Shaping a helical minibinder against LADA_0G13168g1_1

The target is LADA_0G13168g1_1, a protein from the yeast family Saccharomycetaceae, and the sequence used here may be just one domain of it. The binding site is built from both helices and loops, and it mixes hydrophobic, polar and charged side chains.

The target sequence: MSKKRGQKSYSDVLNFLNPKIPAEIEDDILSAFANYSLESDMTSANLPAFYSDLQLPEDVTKMIKAQDVCIEGTDIISFDKLLKTVFHLLVFMNNGENIDAQWSMLVHACGRDSQFPQVALRNHVLSIKDLQKITNSINMDSGKLVEMMSYSTNGTRVYITWLDFAFLLGKLGHLMF

The starting binder, 75 residues long: MSLKEKLKILENALEKLEKEFVEELIEYYKKLEKNPSPELKKEFIEFINEYADEIDEILNAITKVKLEIEKEEKK

This is the structural model for those sequences.
């Protein structure tokens, strides 16, 4: 029997939040990291080349804030943060059709695709005002909406990107890996 | 002014607005936790709505500038 779309699993949530990254994947990531850390520490300036070496799509990697993978207050890359981030990207790519389908419905329900038809699906962003168009119909007040957006963005943005939405789905146990 | 300079100005304005919103949001949560009232809740919602409009305007402007940059880079 196939698993229903959107069905939650506490195991999937726990594994998403604290992933046990397969050794083969960790070794591949470590090897790519080593290319930028042999003579000096890897810095945020190295990230575009690093993501390209791992064949991660630029349309997603451009959404990653460099500070999310750096040692706090520096431009020096934390391998532990980078490893977790890259693993999450791999999970999102493996769920890409599902994430895109749900994101498309959300973008369309907000009217963002009609407002900016030239913007590619993954490049749309959704503001508080965009999301209020949906949440008013489900009795979610603006205070609760802002709380959910803070949860999705780790308190760093007042709008939702495709990547923020993918993380939210993972935090809610909606992604398979 | 170049399109990339215009984009940078808009992104800086958004960042400043985000910092202001988050700072006031934290203060509202503290007040609501201590003394939730219908009047304070109404004030909180109005605060959110005022920032939501301004944020949306800046985001729309950023989106338009990014589209113009993409068009120029394809030439």
């Amino acid at each position: 029997m196939s698993k229903k779309r959107g069905q939650k699993s506490y195991s999937d949530v726990l594994n998403f939040l604290n992933p046990k990254i397969p050794a083969e994947i960790e070794d591949d990531i470590l090897s790519a990291f080593a290319n930028y850390s042999l003579e000096s520490d890897m810095t945020s300036a190295n990230l575009p080349a690093f993501y390209s070496d791992l064949q991660l799509p630029e349309d997603v990697t451009k959404m990653i804030k460099a500070q999310d993978v750096c040692i706090e207050g520096t431009d020096i890359i934390s391998f532990d943060k980078l490893l977790k981030t890259v693993f999450h990207l791999l999970v999102f790519m493996n769920n890409g059709e599902n994430i895109d389908a749900q994101w498309s419905m959300l973008v369309h329900a907000c009217g963002r695709d009609s407002q900016f038809p030239q913007v590619a699906l993954r490049n749309h962003v959704l503001s508080i005002k965009d999301l209020q168009k949906i949440t008013n119909s489900i009795n979610m007040d603006s205070g609760k909406l802002v709380e959910m957006m803070s949860y999705s963005t780790n308190g760093t943005r007042v709008y939702i990107t495709w990547l923020d939405f993918a993380f939210l789905l993972g935090k809610l146990g909606h992604l398979m890996f | 002014m170049s399109l990339k300079e215009k984009l940078k100005i808009l992104e800086n304005a958004l960042e400043k607005l985000e910092k202001e919103f988050v700072e006031e949001l934290i203060e509202y949560y503290k007040k609501l936790e201590k003394n939730p009232s219908p009047e304070l809740k109404k004030e909180f919602i109005e605060f959110i709505n005022e920032y939501a409009d301004e944020i949306d305007e800046i985001l729309n402007a950023i989106t338009k500038v990014k589209l113009e940059i993409e068009k120029e880079e394809k030439k």

The binder lays two helices across the site. Its first helix meets the target's I128, V146, V158 and Y159, while its second runs from around the target's S142 and G143, past K129 and R112, to F116, Q118 and V119.

Every structure and binding outcome here comes from computation, with nothing measured in a lab. Each design makes one swap in the current lead, meaning the best binder so far, and is compared with it. We begin from the starting binder.

Problem: L14, on the binder's first helix, rests against the target's Y159. What does L14K do?

Solution: The design is predicted to bind far more weakly, and the swap is dropped. The modelled complex is too uncertain to say where the lysine goes. A plausible reading is that leucine covers the tyrosine ring well, whereas lysine brings a charge that is costly to shield from water.

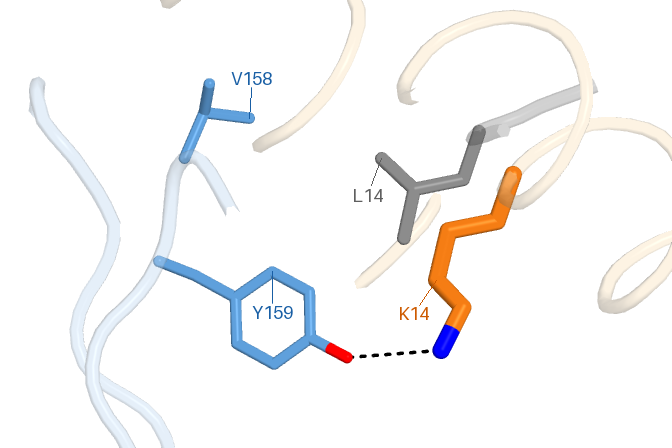
L14K beside the target's V158 and Y159, with the old side chain in gray, the new one in orange and target residues in blue. Each close-up shows one of several predicted models, with close polar atoms joined by dashes; some don't hold up in repeat predictions, and the text doesn't count them.

Problem: On the second helix, the binder's L67 lies against the target's Q118 and V119. How does L67M fare?

Solution: This swap is expected to reduce affinity, so leucine stays. Methionine reaches the same target residues, which means the contacts alone do not explain the loss. Perhaps its flexible, unbranched chain fits less snugly than leucine's compact fork.

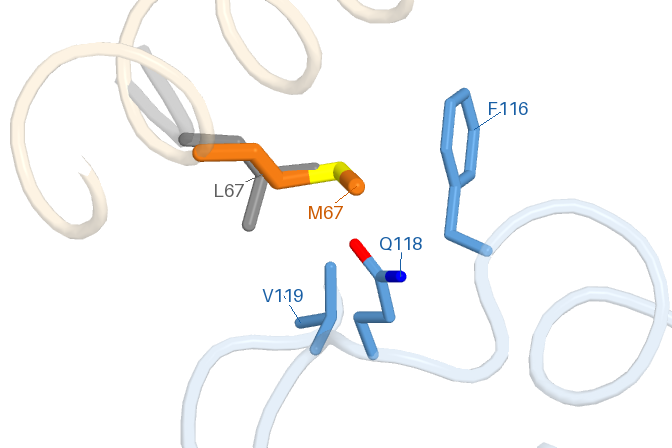
L67M with the target's F116, Q118 and V119.

Problem: Histidine offers a polar ring in place of that same leucine next to the target's Q118 and V119. What happens with L67H?

Solution: It is predicted to diminish binding sharply and is set aside. The histidine touches Q118 and forms a hydrogen bond with it, but loses V119. Taken with methionine, this suggests that the spot favors both leucine's shape and its greasiness. A hydrogen bond to a group that water could satisfy anyway may be poor payment for lost hydrophobic contact.

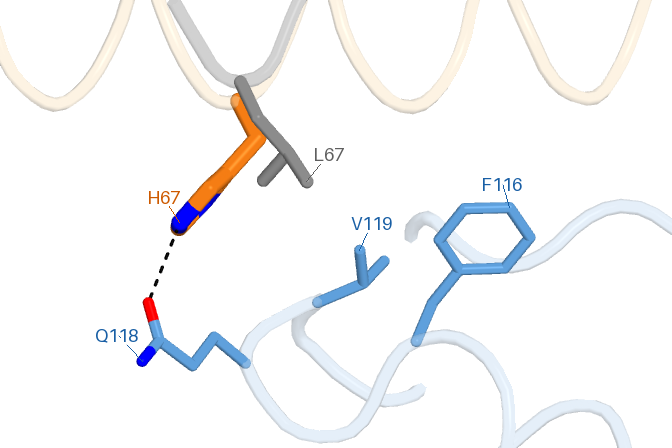
L67H with the target's F116, Q118 and V119.

Problem: L14F puts an aromatic ring where the binder's leucine meets the target's Y159. What is the effect?

Solution: The design is predicted to bind more weakly, though the loss is smaller than with lysine, and L14 remains. Phenylalanine touches V158 as well as Y159, and the binder's E18 gains a hydrogen bond to the backbone of the target's V158. Those additions do not account for the result. The position seems to want a hydrophobic side chain of about leucine's size, and a rigid ring may sit awkwardly.

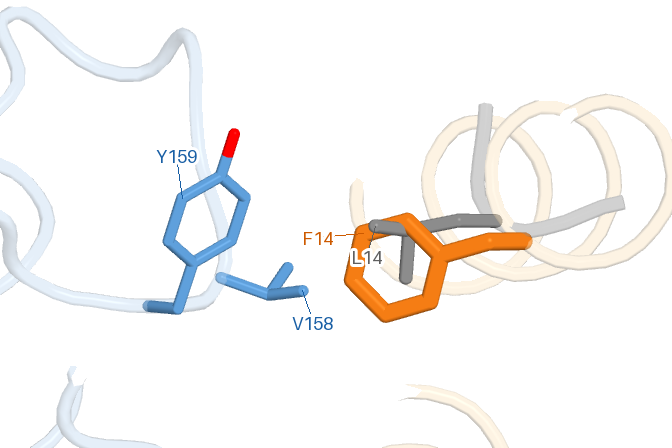
L14F next to the target's V158 and Y159.

Problem: Y29, on the binder's first helix, only grazes the target's G143, V146 and E147. What comes of Y29K?

Solution: The swap is expected to enhance affinity, and this design becomes the current lead. The lysine merely brushes E147, with no salt bridge, so the contacts offer little explanation. One possibility is that the tyrosine was contributing little, while a positive charge near the target's glutamate gives some attraction even at a distance.

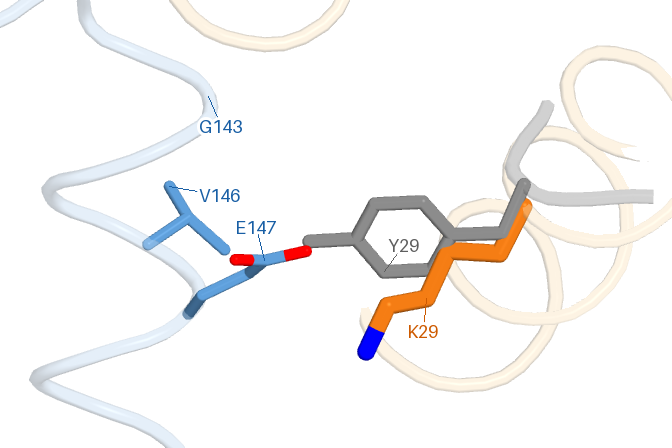
Y29K near the target's G143, V146 and E147.

Problem: The binder's A52, on the second helix, sits against the target's I128. How does A52R change things?

Solution: The result is predicted to bind more weakly, and the alanine is retained. Arginine contacts I128 and K129 and makes a hydrogen bond to the target's Q132. Meanwhile, the binder's N49 loses its own hydrogen bond to Q132, and its L59 loses touch with the target's V125. The long side chain probably crowds a close-fitting spot, and its positive charge may also be unwelcome beside K129.

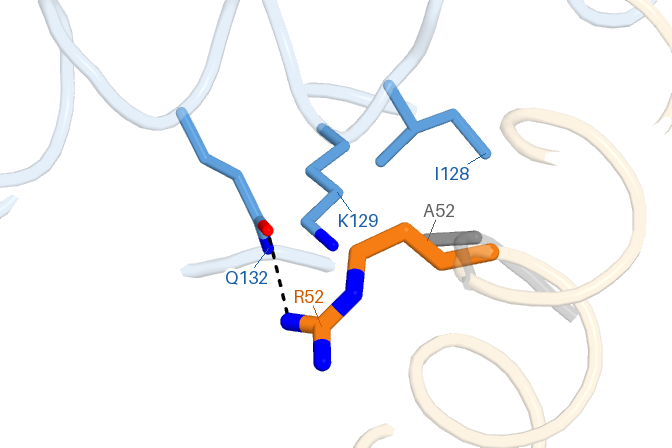
A52R among the target's I128, K129 and Q132.

Problem: F21, on the binder's first helix, nestles among the target's I128, V146 and V158. Where does F21L leave the design?

Solution: A large drop in affinity is expected, so the swap goes no further. Leucine keeps only V158. The second helix also seems to settle differently: the binder's F44 trades the target's G143 for V146, and its I48 loses the target's S142. The ring likely spans a hydrophobic patch too wide for leucine to cover.

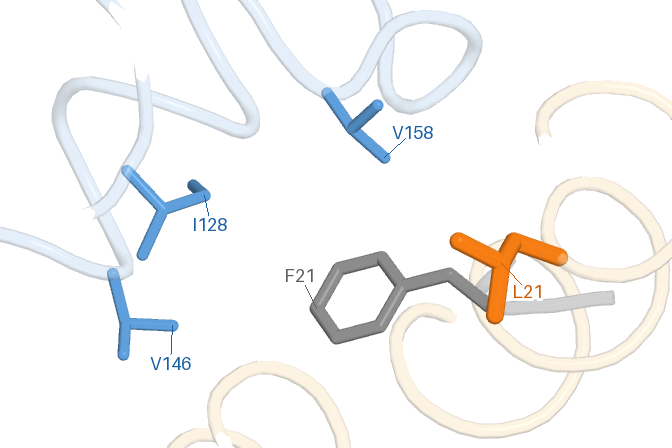
F21L with the target's I128, V146 and V158.

Problem: In the current lead, L59 on the second helix touches the target's V125, S127 and Y159. What does L59I bring?

Solution: Predicted binding is essentially unchanged, and the current lead stands. Isoleucine holds on to S127 and Y159 but lets go of V125. That contact appears dispensable, at least while a hydrophobic side chain of the same size fills the position.

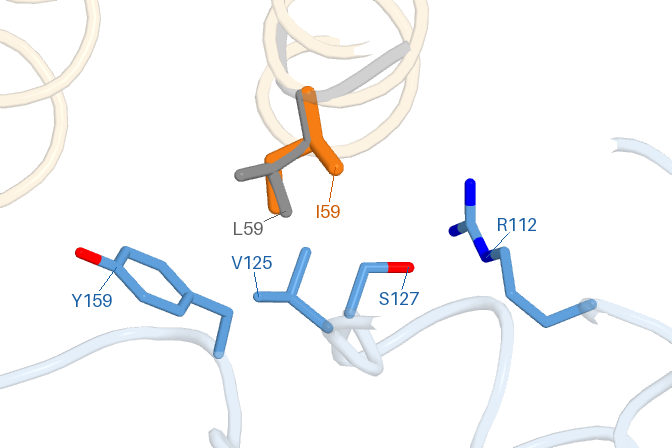
L59I with the target's R112, V125, S127 and Y159.

Problem: The binder's K64, also on the second helix, leans on the target's F116. What follows from K64V?

Solution: The design is predicted to bind about as tightly as before, and the swap is not adopted. The shorter valine hardly reaches F116. Because the binder's N60 and T63 also lie against that ring, the lysine's contribution may be easy to spare.

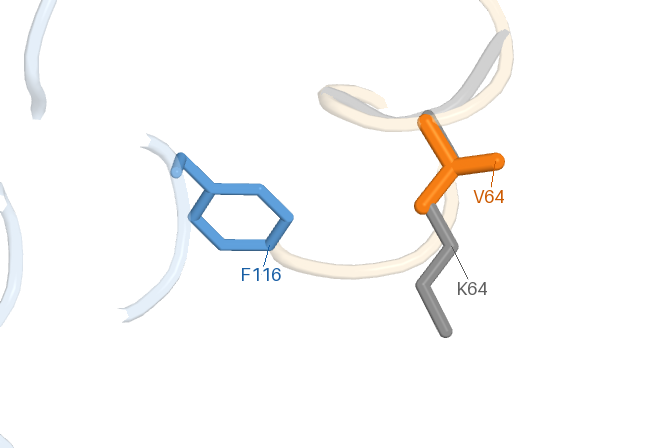
K64V beside the target's F116.

Problem: One position earlier, the binder's T63 presses against the same target residue, F116. How does T63K turn out?

Solution: This swap is predicted to diminish binding greatly, and threonine stays. Lysine keeps F116, adds V119 and forms a hydrogen bond to the backbone of the target's N123, so the contacts give no obvious reason for the loss. It may be that a long, charged chain must be pinned down and partly stripped of water in a place that suits a small, neutral one.

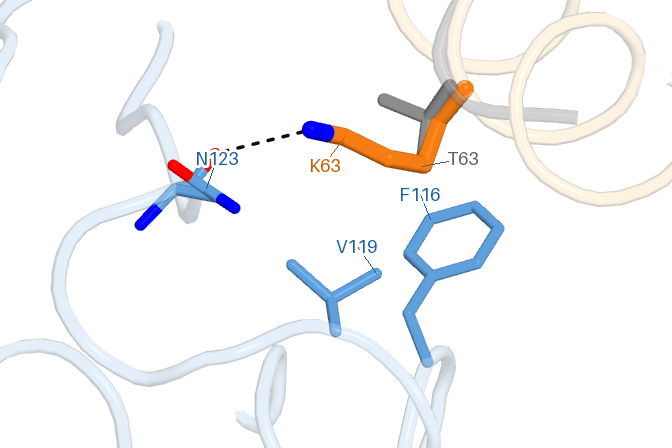
T63K with the target's F116, V119 and N123.

Problem: L25, on the binder's first helix, rests on the target's V146. What is the outcome of L25F?

Solution: Affinity is expected to stay about level, so the current lead keeps its leucine. Phenylalanine lies against both V146 and E147, and the binder's K29 now forms a salt bridge with E147. There seems to be room for a ring here, but the added contacts bring no clear predicted benefit.

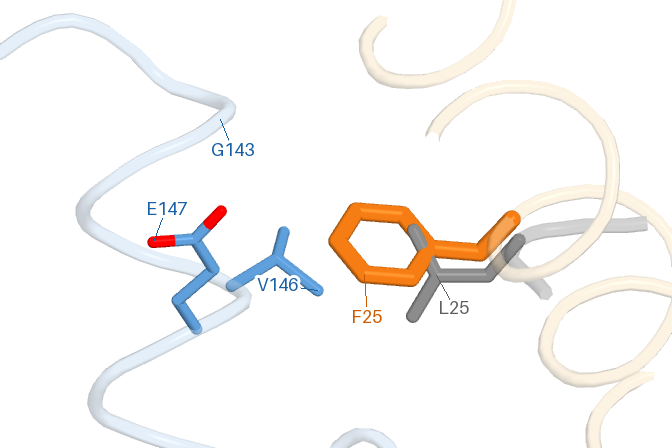
L25F near the target's G143, V146 and E147.

Problem: A52I places a branched, uncharged side chain where the binder's alanine meets the target's I128. What does it do?

Solution: It is expected to reduce affinity and is discarded. Isoleucine touches I128 and K129, and the binder's I45 picks up the target's D141. As with arginine, however, the binder's N49 loses its hydrogen bond to Q132 and its L59 slips off V125. Since charged and hydrophobic replacements cause the same disturbance, size is the likely problem. Alanine probably lets the helix lie close to the target.

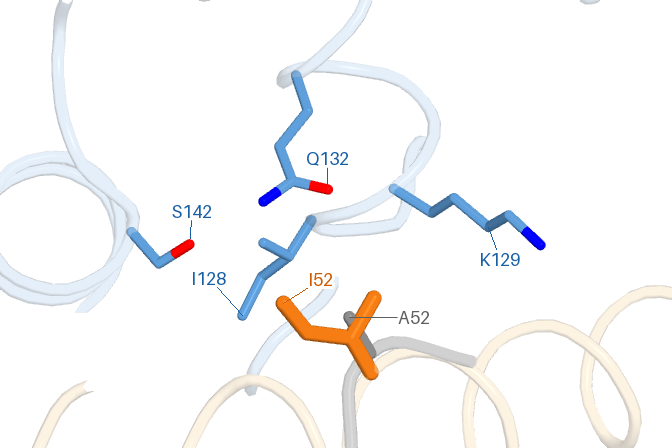
A52I among the target's I128, K129, Q132 and S142.

Problem: P36 sits in a loop of the binder and has no consistent contact with the target. How does P36D compare?

Solution: It makes no real difference to predicted binding and is not carried forward. The aspartate also stays clear of the target, which is presumably why the change in charge and backbone flexibility matters so little.

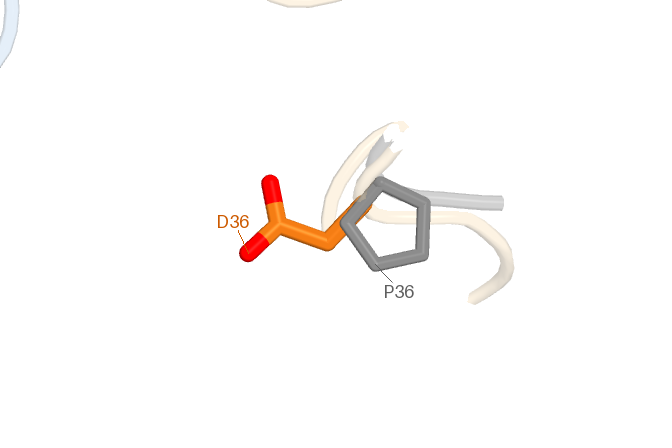
P36D, with no target residue near enough to be drawn.

Problem: V22, on the binder's first helix, just skims the target's G155. What results from V22W?

Solution: The design is predicted to bind more tightly and takes over as the current lead, with Y29K still in place. Tryptophan lies against the target's V146, S150, G155, R157 and V158, and forms a hydrogen bond to the backbone of R157. It appears to fill space that valine left empty between a target helix and the neighboring loop. Its broad ring can cover hydrophobic surface while the ring NH donates to a backbone carbonyl.

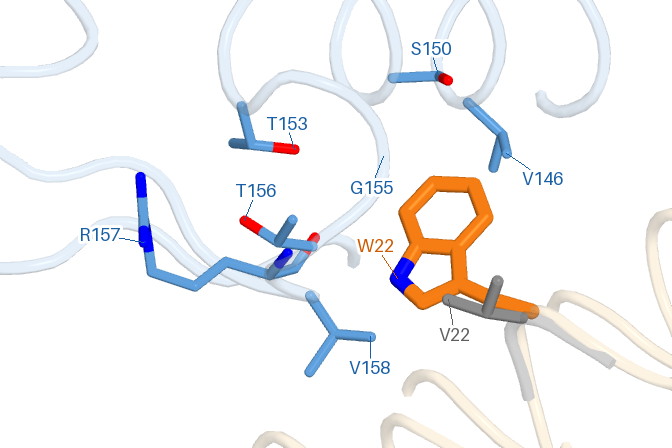
V22W with the target's V146, S150, T153, G155, T156, R157 and V158.

Problem: The binder's K30, on the first helix, makes no lasting contact with the target. What happens when K30E reverses its charge?

Solution: The swap is predicted to leave binding much as it was, and the current lead is unchanged. Glutamate finds no steady partner on the target either, so charge at this position seems to count for little.

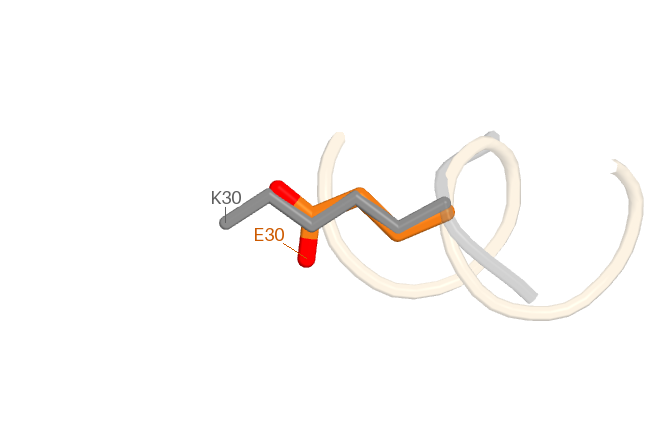
K30E, with no target residue close enough to show.

The best design overall is V22W+Y29K. It is predicted to bind far more tightly than the starting binder, and its interface is modelled with confidence.

Its sequence: MSLKEKLKILENALEKLEKEFWEELIEYKKKLEKNPSPELKKEFIEFINEYADEIDEILNAITKVKLEIEKEEKK

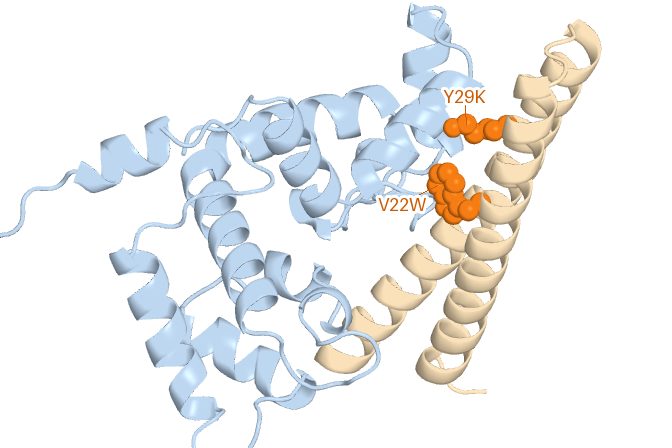
The final complex, with the target in pale blue, the binder in pale orange and the side chains changed by V22W+Y29K as orange spheres.

So what does this target want? The predictions favor large aromatic side chains over its hydrophobic patch: phenylalanine at binder position 21, spanning the target's I128, V146 and V158, and tryptophan at 22, reaching the backbone of the target's R157. They favor leucine at binder position 14 against the target's Y159 and at 67 against its Q118 and V119. Small residues do best among those tried at 52 and 63, where alanine faces the target's I128 and threonine its F116, and lysine is preferred to tyrosine at 29, near the target's E147.

The modelled interface also keeps polar links that no swap tests directly. The binder's D53 and D56 form salt bridges with the target's K129 and R112, respectively, while its N49 and N60 make hydrogen bonds to Q132 and R112. Binder positions 25, 30, 36, 59 and 64 tolerate the swaps tried there.

The predictions argue against shrinking the binder's F21, enlarging its A52, putting lysine at 14 or 63, or trading the leucines at 14 and 67 even for the other hydrophobic residues tried. Extra contacts alone are no guarantee: added bulk is favored where there seems to be empty space that matches its shape and chemistry.